# Side-chain replacements in a minibinder against a Bacillota nucleotidyltransferase domain

The target is a polymerase beta nucleotidyltransferase domain-containing protein from Bacillota.

Target sequence: MAATGELEKHKKEKLFALFRNNNILAVYLFGSRADGTAFADSDYDFGILLRETPALEKASSIMMEIQDEAAKILNCKIDVVVLNTATIEQKFLIISRGLLLFSEDDNLRTDFEDVTIRDYLDFKPFLDAYRRDVREAIKAGEFYA

Starting binder sequence: SVEERLERQIKRLRKHAEKKVKRYKKQKERYKKGKEKTTDEETRKKFEKLIKRLEEDLKQYEKDYKNAIEFIKRRHEQELA

The two are predicted to dock like this:
Amino acid sequence: MAATGELEKHKKEKLFALFRNNNILAVYLFGSRADGTAFADSDYDFGILLRETPALEKASSIMMEIQDEAAKILNCKIDVVVLNTATIEQKFLIISRGLLLFSEDDNLRTDFEDVTIRDYLDFKPFLDAYRRDVREAIKAGEFYA
Amino acid sequence: SVEERLERQIKRLRKHAEKKVKRYKKQKERYKKGKEKTTDEETRKKFEKLIKRLEEDLKQYEKDYKNAIEFIKRRHEQELA
Repeated sequence: MAATGELEKHKKEKLFALFRNNNILAVYLFGSRADGTAFADSDYDFGILLRETPALEKASSIMMEIQDEAAKILNCKIDVVVLNTATIEQKFLIISRGLLLFSEDDNLRTDFEDVTIRDYLDFKPFLDAYRRDVREAIKAGEFYA
Repeated sequence: SVEERLERQIKRLRKHAEKKVKRYKKQKERYKKGKEKTTDEETRKKFEKLIKRLEEDLKQYEKDYKNAIEFIKRRHEQELA
């Protein structure tokens, strides 16, 4: 498996120290590294969760720090999503399909997950209705052409 | 513990889903009453379409709820491994 189980122990220790130094609550690995389709040079995709929703400038600063420092540790490009400000669909996909790489407080993390799941389940029927309406409009347009 | 978090997560999600299903069923009853009270055929057909749509939405919601329960259980298994 090309997931977190293949990371060297000392690299994991360096990553966890980086996350703690930035007061990160949890980190999820997602994308090709999480679903088993990664090559050795594939990017790492991290979803990071902070205890509180950061100001925009703070979020950018943390993203850059993690991307730069984790890239040195892993010798790969790192892409970071800040979960606190991500869309509800993005939050849900990352927490539900990603692998949990780091968690400083499991209770606070699962509180976030509970809210995200609830909000996504409430939101999804709206998305499904919208997507149905768009598909019906496309079919009608195709028949009128 | 991991087990206690699993139980808490499932309980919270079940409680929320039960409230949502109740709201779907209440709205369905409102549409049924509107259908029964109208003598206009076009309005009656509109209510029938709304009822069908709501039944489809409820069915999909229940499927998505079951998938979310499965995700929570899978995460719990991963945490124990």

All structures and binding outcomes here are computed predictions, not experimental measurements.

## I72E

Q: The starting binder is the first template, meaning the best design so far. Its Ile72, in helix 2, rests against target Ile117. Determine whether I72E retains, exceeds or falls short of the template's predicted binding.

A: It falls short, so Ile72 stays. Glu72 still meets target Ile117 but lies near target Asp114, which probably repels it.

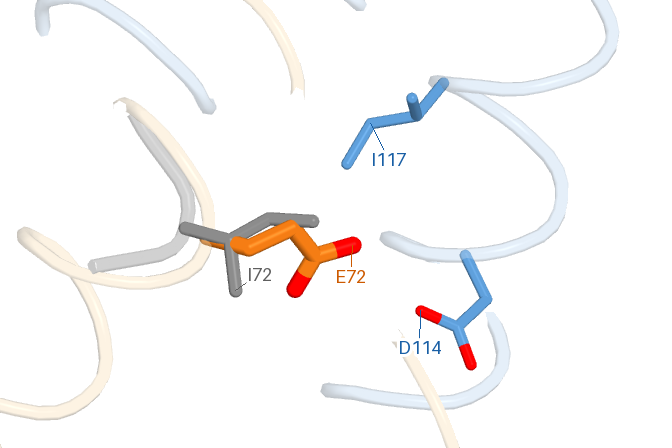
I72E beside target Asp114 and Ile117, with the old side chain gray, the new one orange and target residues blue. Each close-up shows one of several predicted models, with close polar atoms joined by dashes; the text follows the consensus of the predictions, so the two can differ.

## L13W/Q78W

Q: Binder Leu13 (helix 1) contacts target Ile117, and binder Gln78 (helix 2) grazes target Leu99. Would L13W/Q78W bind better or worse than the template?

A: Far worse, by prediction, and neither replacement is kept. No reliable binding arrangement emerges. Tryptophan may be too bulky at position 13, but either change could be responsible.

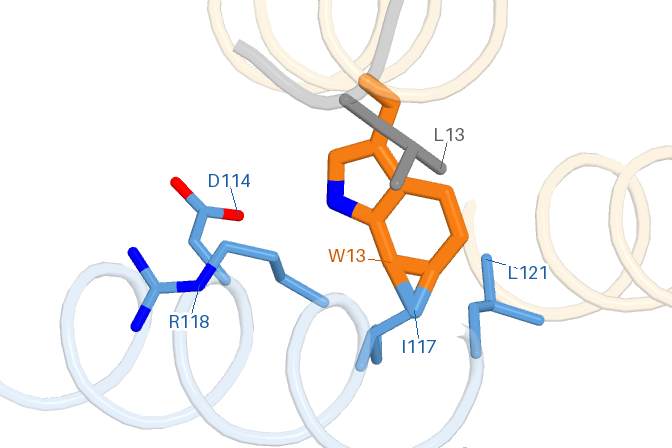
L13W with target Asp114, Ile117, Arg118 and Leu121.

## A68L/R74P

Q: In binder helix 2, Ala68 brushes target Ile117 and Leu121, while binder Arg74 skims target Ser96. True or false: A68L/R74P changes predicted binding very little.

A: False; it deteriorates sharply, and the template stands. The binder cannot be placed with confidence. Proline may disrupt the helix, though crowding by leucine is also possible.

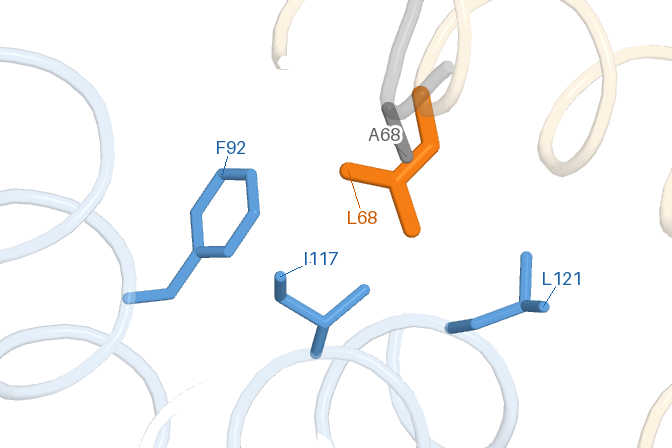
A68L with target Phe92, Ile117 and Leu121.

## Q9R

Q: Binder Gln9, in helix 1, lies against target Thr110 and Asp114, hydrogen-bonding to the latter. In what direction, if any, would Q9R move modelled binding?

A: Strongly upward, and this variant becomes the template. Arg9 keeps the packing and forms salt bridges with target Glu113 and Asp114, while binder Arg5 gains a hydrogen bond to target Asn107. Arginine's long reach and broad, positive tip probably suit these adjacent acids.

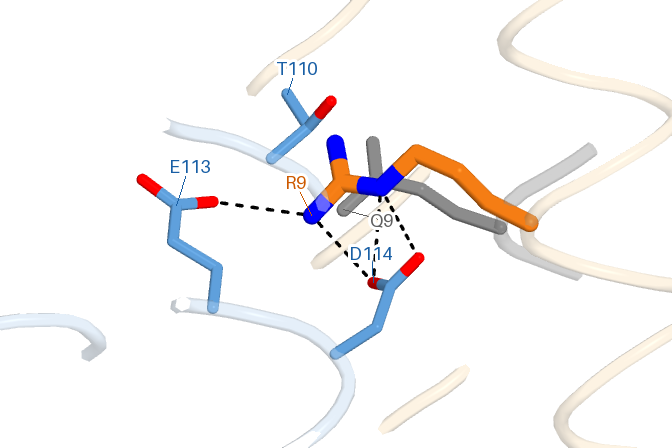
Q9R with target Thr110, Glu113 and Asp114.

## R53M/A68S

Q: In helix 2, binder Arg53 presses against the like-charged target Arg132, and binder Ala68 lightly meets target Ile117 and Leu121. Predict the direction in which R53M/A68S shifts affinity.

A: Neither direction; predicted affinity is about unchanged, and the template stays. Met53 hardly reaches target Arg132, so lost packing may offset reduced repulsion. Binder Ser68 is small and makes only glancing contacts.

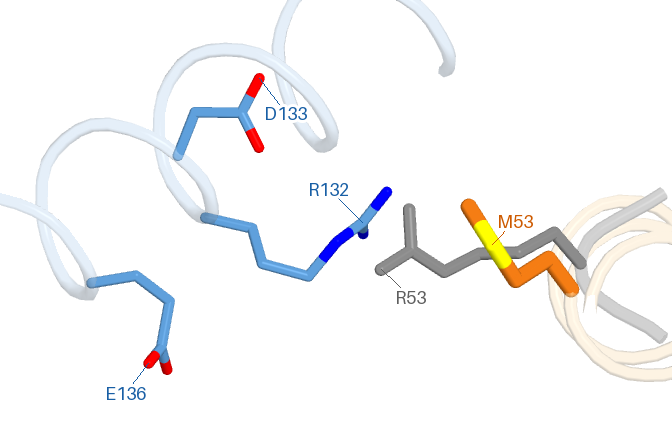
R53M with target Arg132, Asp133 and Glu136.

## Y24G

Q: Binder Tyr24, in helix 1, just reaches target Pro125. Determine whether Y24G retains, exceeds or falls short of the template's computed binding.

A: It roughly retains it and is not adopted. Gly24 has no lasting target contact. Binder Arg5 loses some packing, and binder Arg12 loses its salt bridge to target Asp111, suggesting that these contacts, like the tyrosine ring, contribute little.

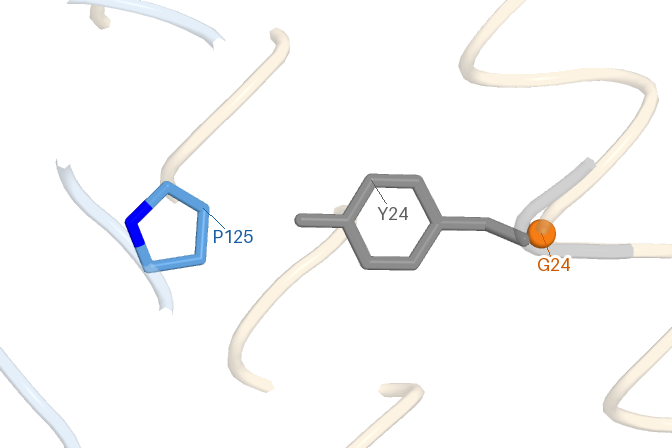
Y24G with target Pro125.

## R53K

Q: Binder Arg53 leans on target Arg132. Would R53K bind better or worse than the template?

A: Neither; the prediction is about the same, so arginine stays. Lys53 loses the packing but still holds a positive charge near target Arg132. That packing appears dispensable.

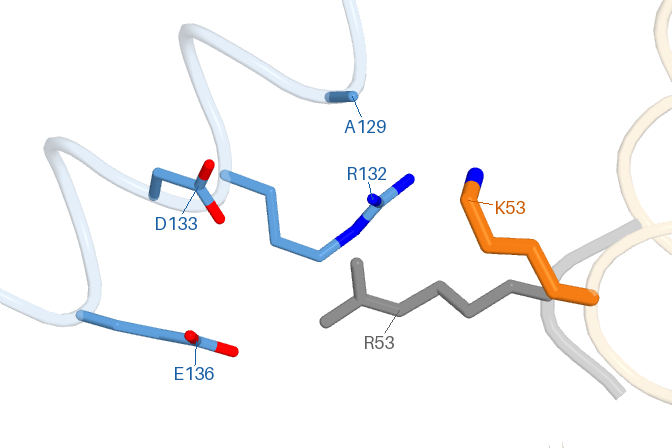
R53K with target Ala129, Arg132, Asp133 and Glu136.

## F71L

Q: Binder Phe71, in helix 2, covers target Ile95, Ser96 and Ile117. True or false: F71L changes predicted binding very little.

A: True, and the template is unchanged. Leu71 gives up target Ile95 but keeps the other two partners, so a smaller hydrophobic side chain seems sufficient. Binder Arg74 also gains a hydrogen bond to the backbone of target Ser96.

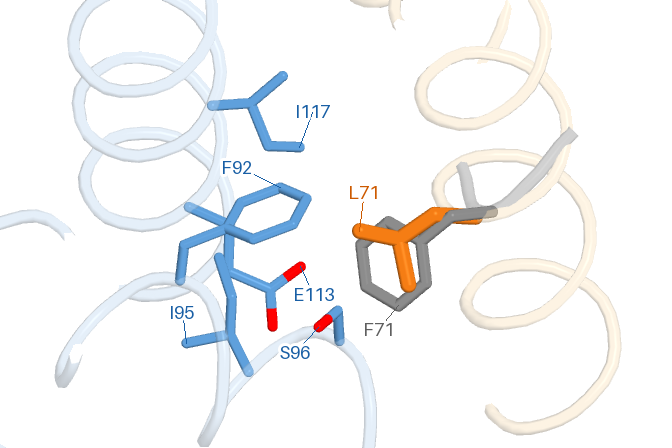
F71L with target Phe92, Ile95, Ser96, Glu113 and Ile117.

## R9E/R12N

Q: In helix 1, binder Arg9 pairs with target Glu113 and Asp114, and binder Arg12 with target Asp111. In what direction, if any, would R9E/R12N move computed binding?

A: Steeply downward; both arginines stay. Their salt bridges vanish in the variant, where Asn12 has no steady partner and Glu9 faces target Asp114. Charge reversal at this acidic patch is the likeliest cause, although it is not tested alone.

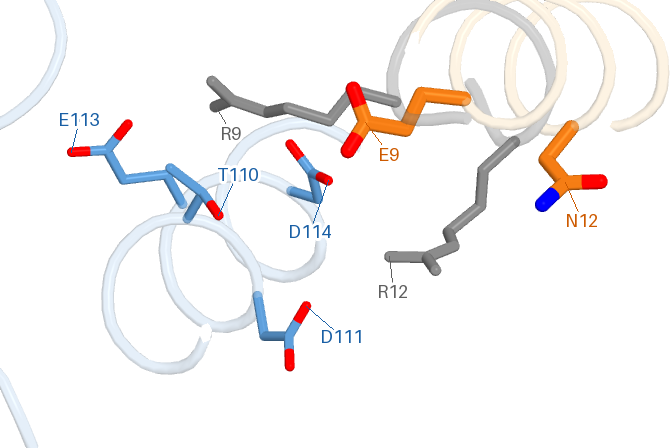
R9E/R12N with target Thr110, Asp111, Glu113 and Asp114.

## Q60N

Q: Binder Gln60, in helix 2, grazes target Lys124 and Asp128. Predict the direction in which Q60N shifts affinity.

A: Neither direction; expected affinity is similar, and Gln60 remains. The shorter amide brushes only target Asp128, consistent with a peripheral position.

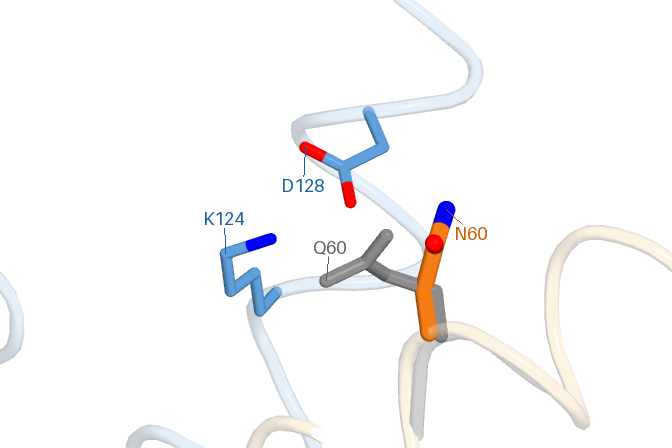
Q60N with target Lys124 and Asp128.

## D64L/F71L

Q: In helix 2, binder Asp64 forms a salt bridge with target Lys124, and binder Phe71 contacts target Ile95, Ser96 and Ile117. Determine whether D64L/F71L retains, exceeds or falls short of the template's predicted binding.

A: It falls short and is dropped. Leu64 trades the bridge for packing against target Leu121, Lys124 and Pro125, while binder Leu71 again loses target Ile95. Since F71L alone is neutral, D64L or the combination is implicated. Leucine may be poorly suited beside the charged target Lys124.

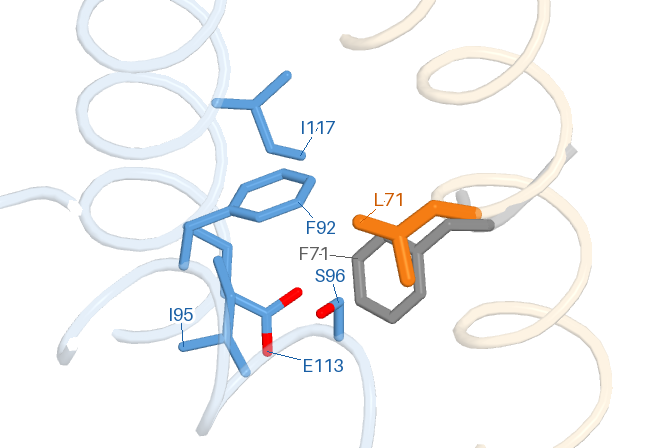
F71L with target Phe92, Ile95, Ser96, Glu113 and Ile117.

## R5I

Q: Binder Arg5, in helix 1, meets target Asp106, Asn107 and Thr110, with a salt bridge to the first and a hydrogen bond to the second. Would R5I bind better or worse than the template?

A: Neither; modelled binding is about the same, and Arg5 stays. Ile5 preserves the packing without the polar bonds. Binder Arg8 may compensate through new hydrogen bonds to target Asn107 and Thr110 and a salt bridge to target Asp111.

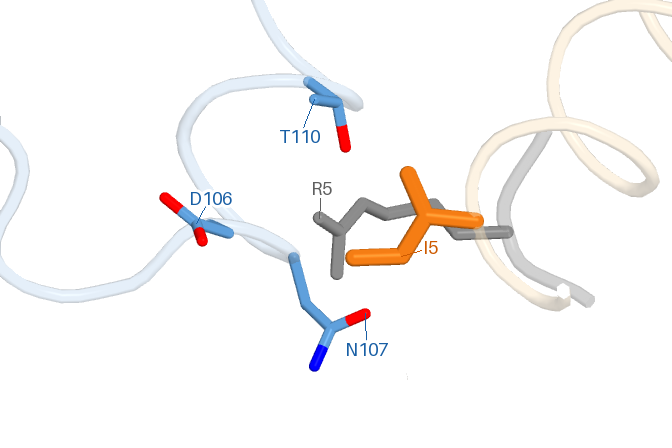
R5I with target Asp106, Asn107 and Thr110.

## K20E/A68K

Q: Binder Lys20, in helix 1, rests on target Asp122, and binder Ala68 skims target Ile117 and Leu121. True or false: K20E/A68K changes computed binding very little.

A: False; it deteriorates, and neither replacement is kept. Glu20 puts a like charge beside target Asp122, while binder Lys68 lies against the hydrophobic target Phe92, Ile117 and Leu121. Repulsion, burial of a charge or both could explain the loss.

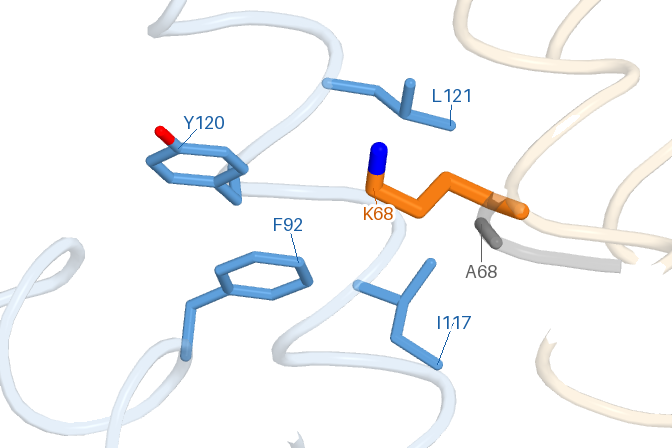
A68K with target Phe92, Ile117, Tyr120 and Leu121.

## R9M/A68P

Q: Binder Arg9 bridges target Glu113 and Asp114, and binder Ala68 sits lightly against target Ile117 and Leu121. In what direction, if any, would R9M/A68P move predicted binding?

A: Far downward, so the template stands. The modelled complex is too uncertain to show contacts. Methionine cannot form salt bridges and proline may distort helix 2, so both are plausible causes.

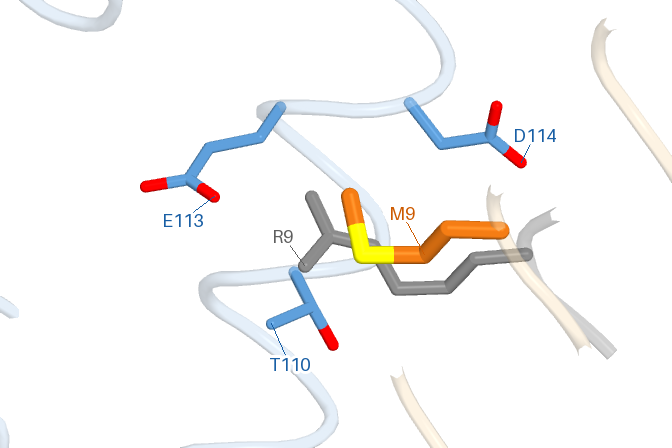
R9M with target Thr110, Glu113 and Asp114.

## D57E/D64N

Q: In helix 2, binder Asp57 has no stable target contact in this template, while binder Asp64 pairs with target Lys124. Predict the direction in which D57E/D64N shifts affinity.

A: Neither direction; computed affinity is similar, and the template stays. Glu57 reaches target Pro125, and binder Asn64 only grazes target Leu121 and Lys124. The salt bridge seems expendable here, so its loss alone may not explain D64L/F71L.

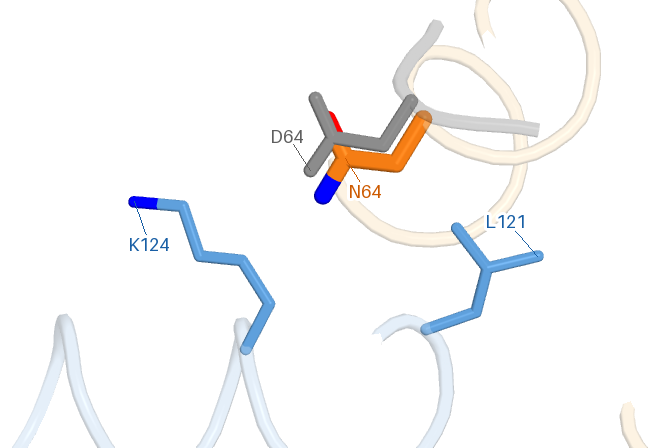
D64N with target Leu121 and Lys124.

## D57N/R75W

Q: Binder Asp57 lacks a steady partner. Binder Arg75, in helix 2, hydrogen-bonds to the backbone of target Ile95 and Gly98 and pairs with target Glu113, close to target Arg109. Determine whether D57N/R75W retains, exceeds or falls short of the template's modelled binding.

A: It falls far short and is discarded. Asn57 touches target Pro125, as the tolerated glutamate does. Binder Trp75 rests on target Ile95 without the hydrogen bonds or salt bridge, making it the likelier cause.

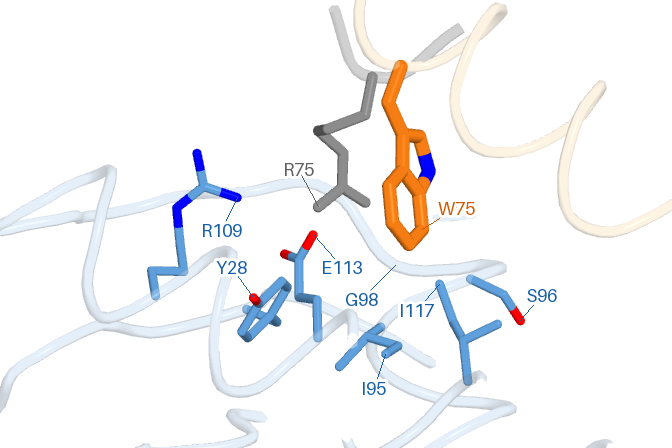
R75W with target Tyr28, Ile95, Ser96, Gly98, Arg109, Glu113 and Ile117.

## R9K/Y24L

Q: Binder Arg9 engages target Thr110, Glu113 and Asp114, and binder Tyr24 brushes target Pro125. Would R9K/Y24L bind better or worse than the template?

A: Far worse, as predicted, and the template remains. There is no dependable structure to explain why. Because position 24 tolerates glycine, suspicion falls on lysine, which has arginine's charge but not its forked hydrogen-bonding tip. An effect of Y24L cannot be excluded.

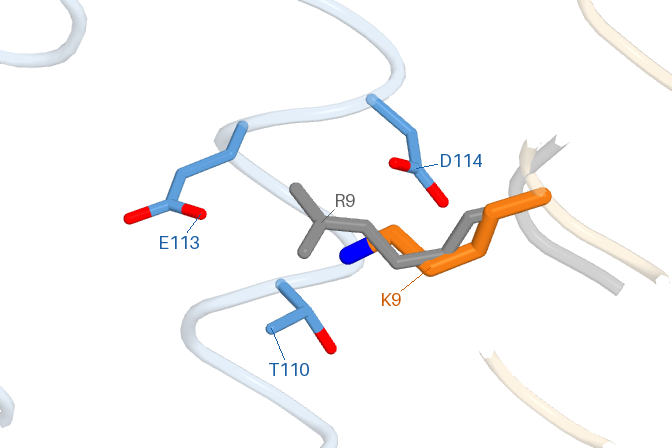
R9K with target Thr110, Glu113 and Asp114.

## F71L/R75Q

Q: Binder Phe71 covers target Ile95, Ser96 and Ile117. Binder Arg75 bonds to target Glu113 and the backbone of target Ile95 and Gly98. True or false: F71L/R75Q changes predicted binding very little.

A: True, and neither is adopted. Leu71 shifts onto target Phe92 and Ser96. Binder Gln75 keeps the backbone bond to target Ile95 and removes the like charge near target Arg109, perhaps offsetting the bonds it loses.

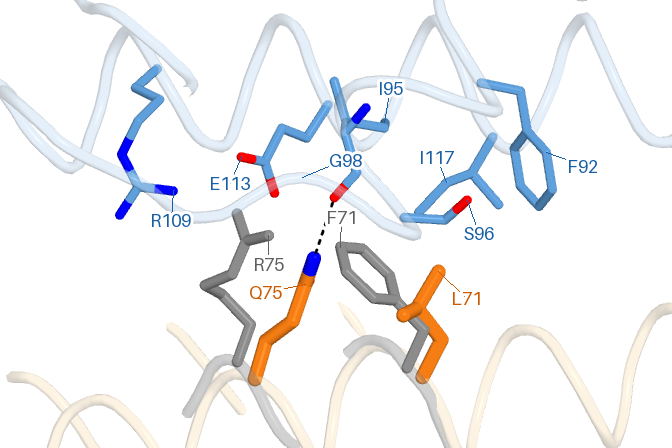
F71L/R75Q with target Phe92, Ile95, Ser96, Gly98, Arg109, Glu113 and Ile117.

## K20F/E79F

Q: Binder Lys20 contacts target Asp122, and binder Glu79, at the end of helix 2, pairs with target Arg109. In what direction, if any, would K20F/E79F move computed binding?

A: Upward, and this variant becomes the template. Phe20 spans target Asp122 and Pro125, whereas binder Phe79 merely skims target Asp106 and Arg109. Binder Arg5 switches its salt bridge from target Asp106 to Asp111. Ring packing against the proline may drive the gain, but neither replacement is tested alone.

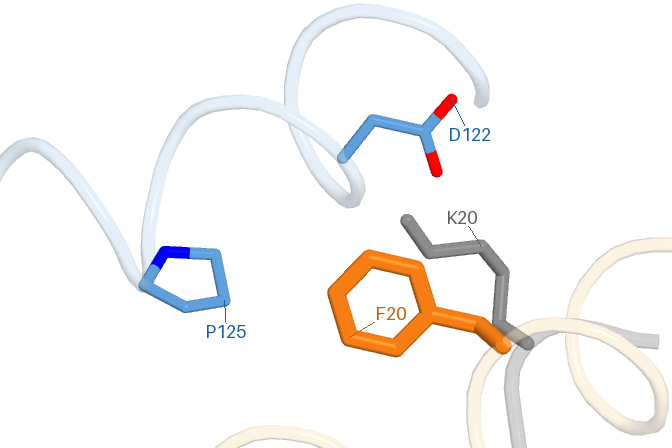
K20F with target Asp122 and Pro125.

## Q9R/K20F/E79F and what the target favors

The best design overall carries Q9R/K20F/E79F and is predicted to bind far better than the starting binder.

Final sequence: SVEERLERRIKRLRKHAEKFVKRYKKQKERYKKGKEKTTDEETRKKFEKLIKRLEEDLKQYEKDYKNAIEFIKRRHEQFLA

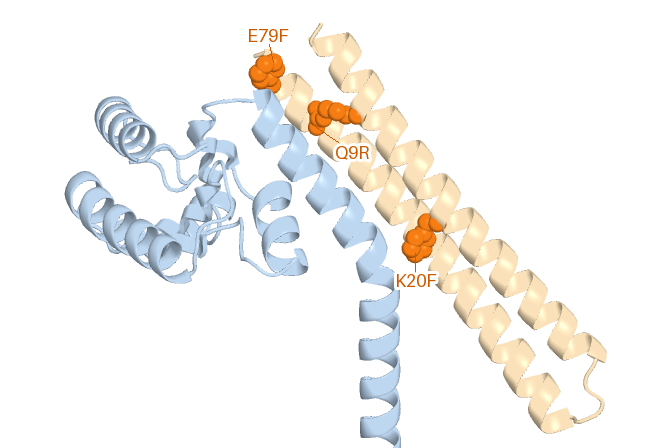
The whole final complex, with the target pale blue, the binder pale orange and the Q9R/K20F/E79F side chains as orange spheres.

The predictions most clearly favor arginine at binder position 9, facing target Glu113 and Asp114, though only the Asp114 salt bridge persists in the final model. They also favor phenylalanines at binder positions 20 and 79 as a pair, with the former making the closer contact.

Hydrophobic binder residues Leu13, Tyr61, Phe71 and Ile72 cover target Ile117 and Leu121, and leucine also serves at position 71. Binder His16 hydrogen-bonds to target Asp122, though its importance is untested. Binder position 75 appears to need a hydrogen-bond donor that reaches the backbone of target Ile95, such as arginine or glutamine. Binder positions 5, 53 and 60 tolerate the replacements tried.

The predictions disfavor an acid at binder position 72. Less certainly, because these replacements come in pairs, they argue against acids at 9 or 20, lysine or methionine at 9, tryptophan at 13 or 75, leucine at 64, large side chains at 68 and proline within helix 2.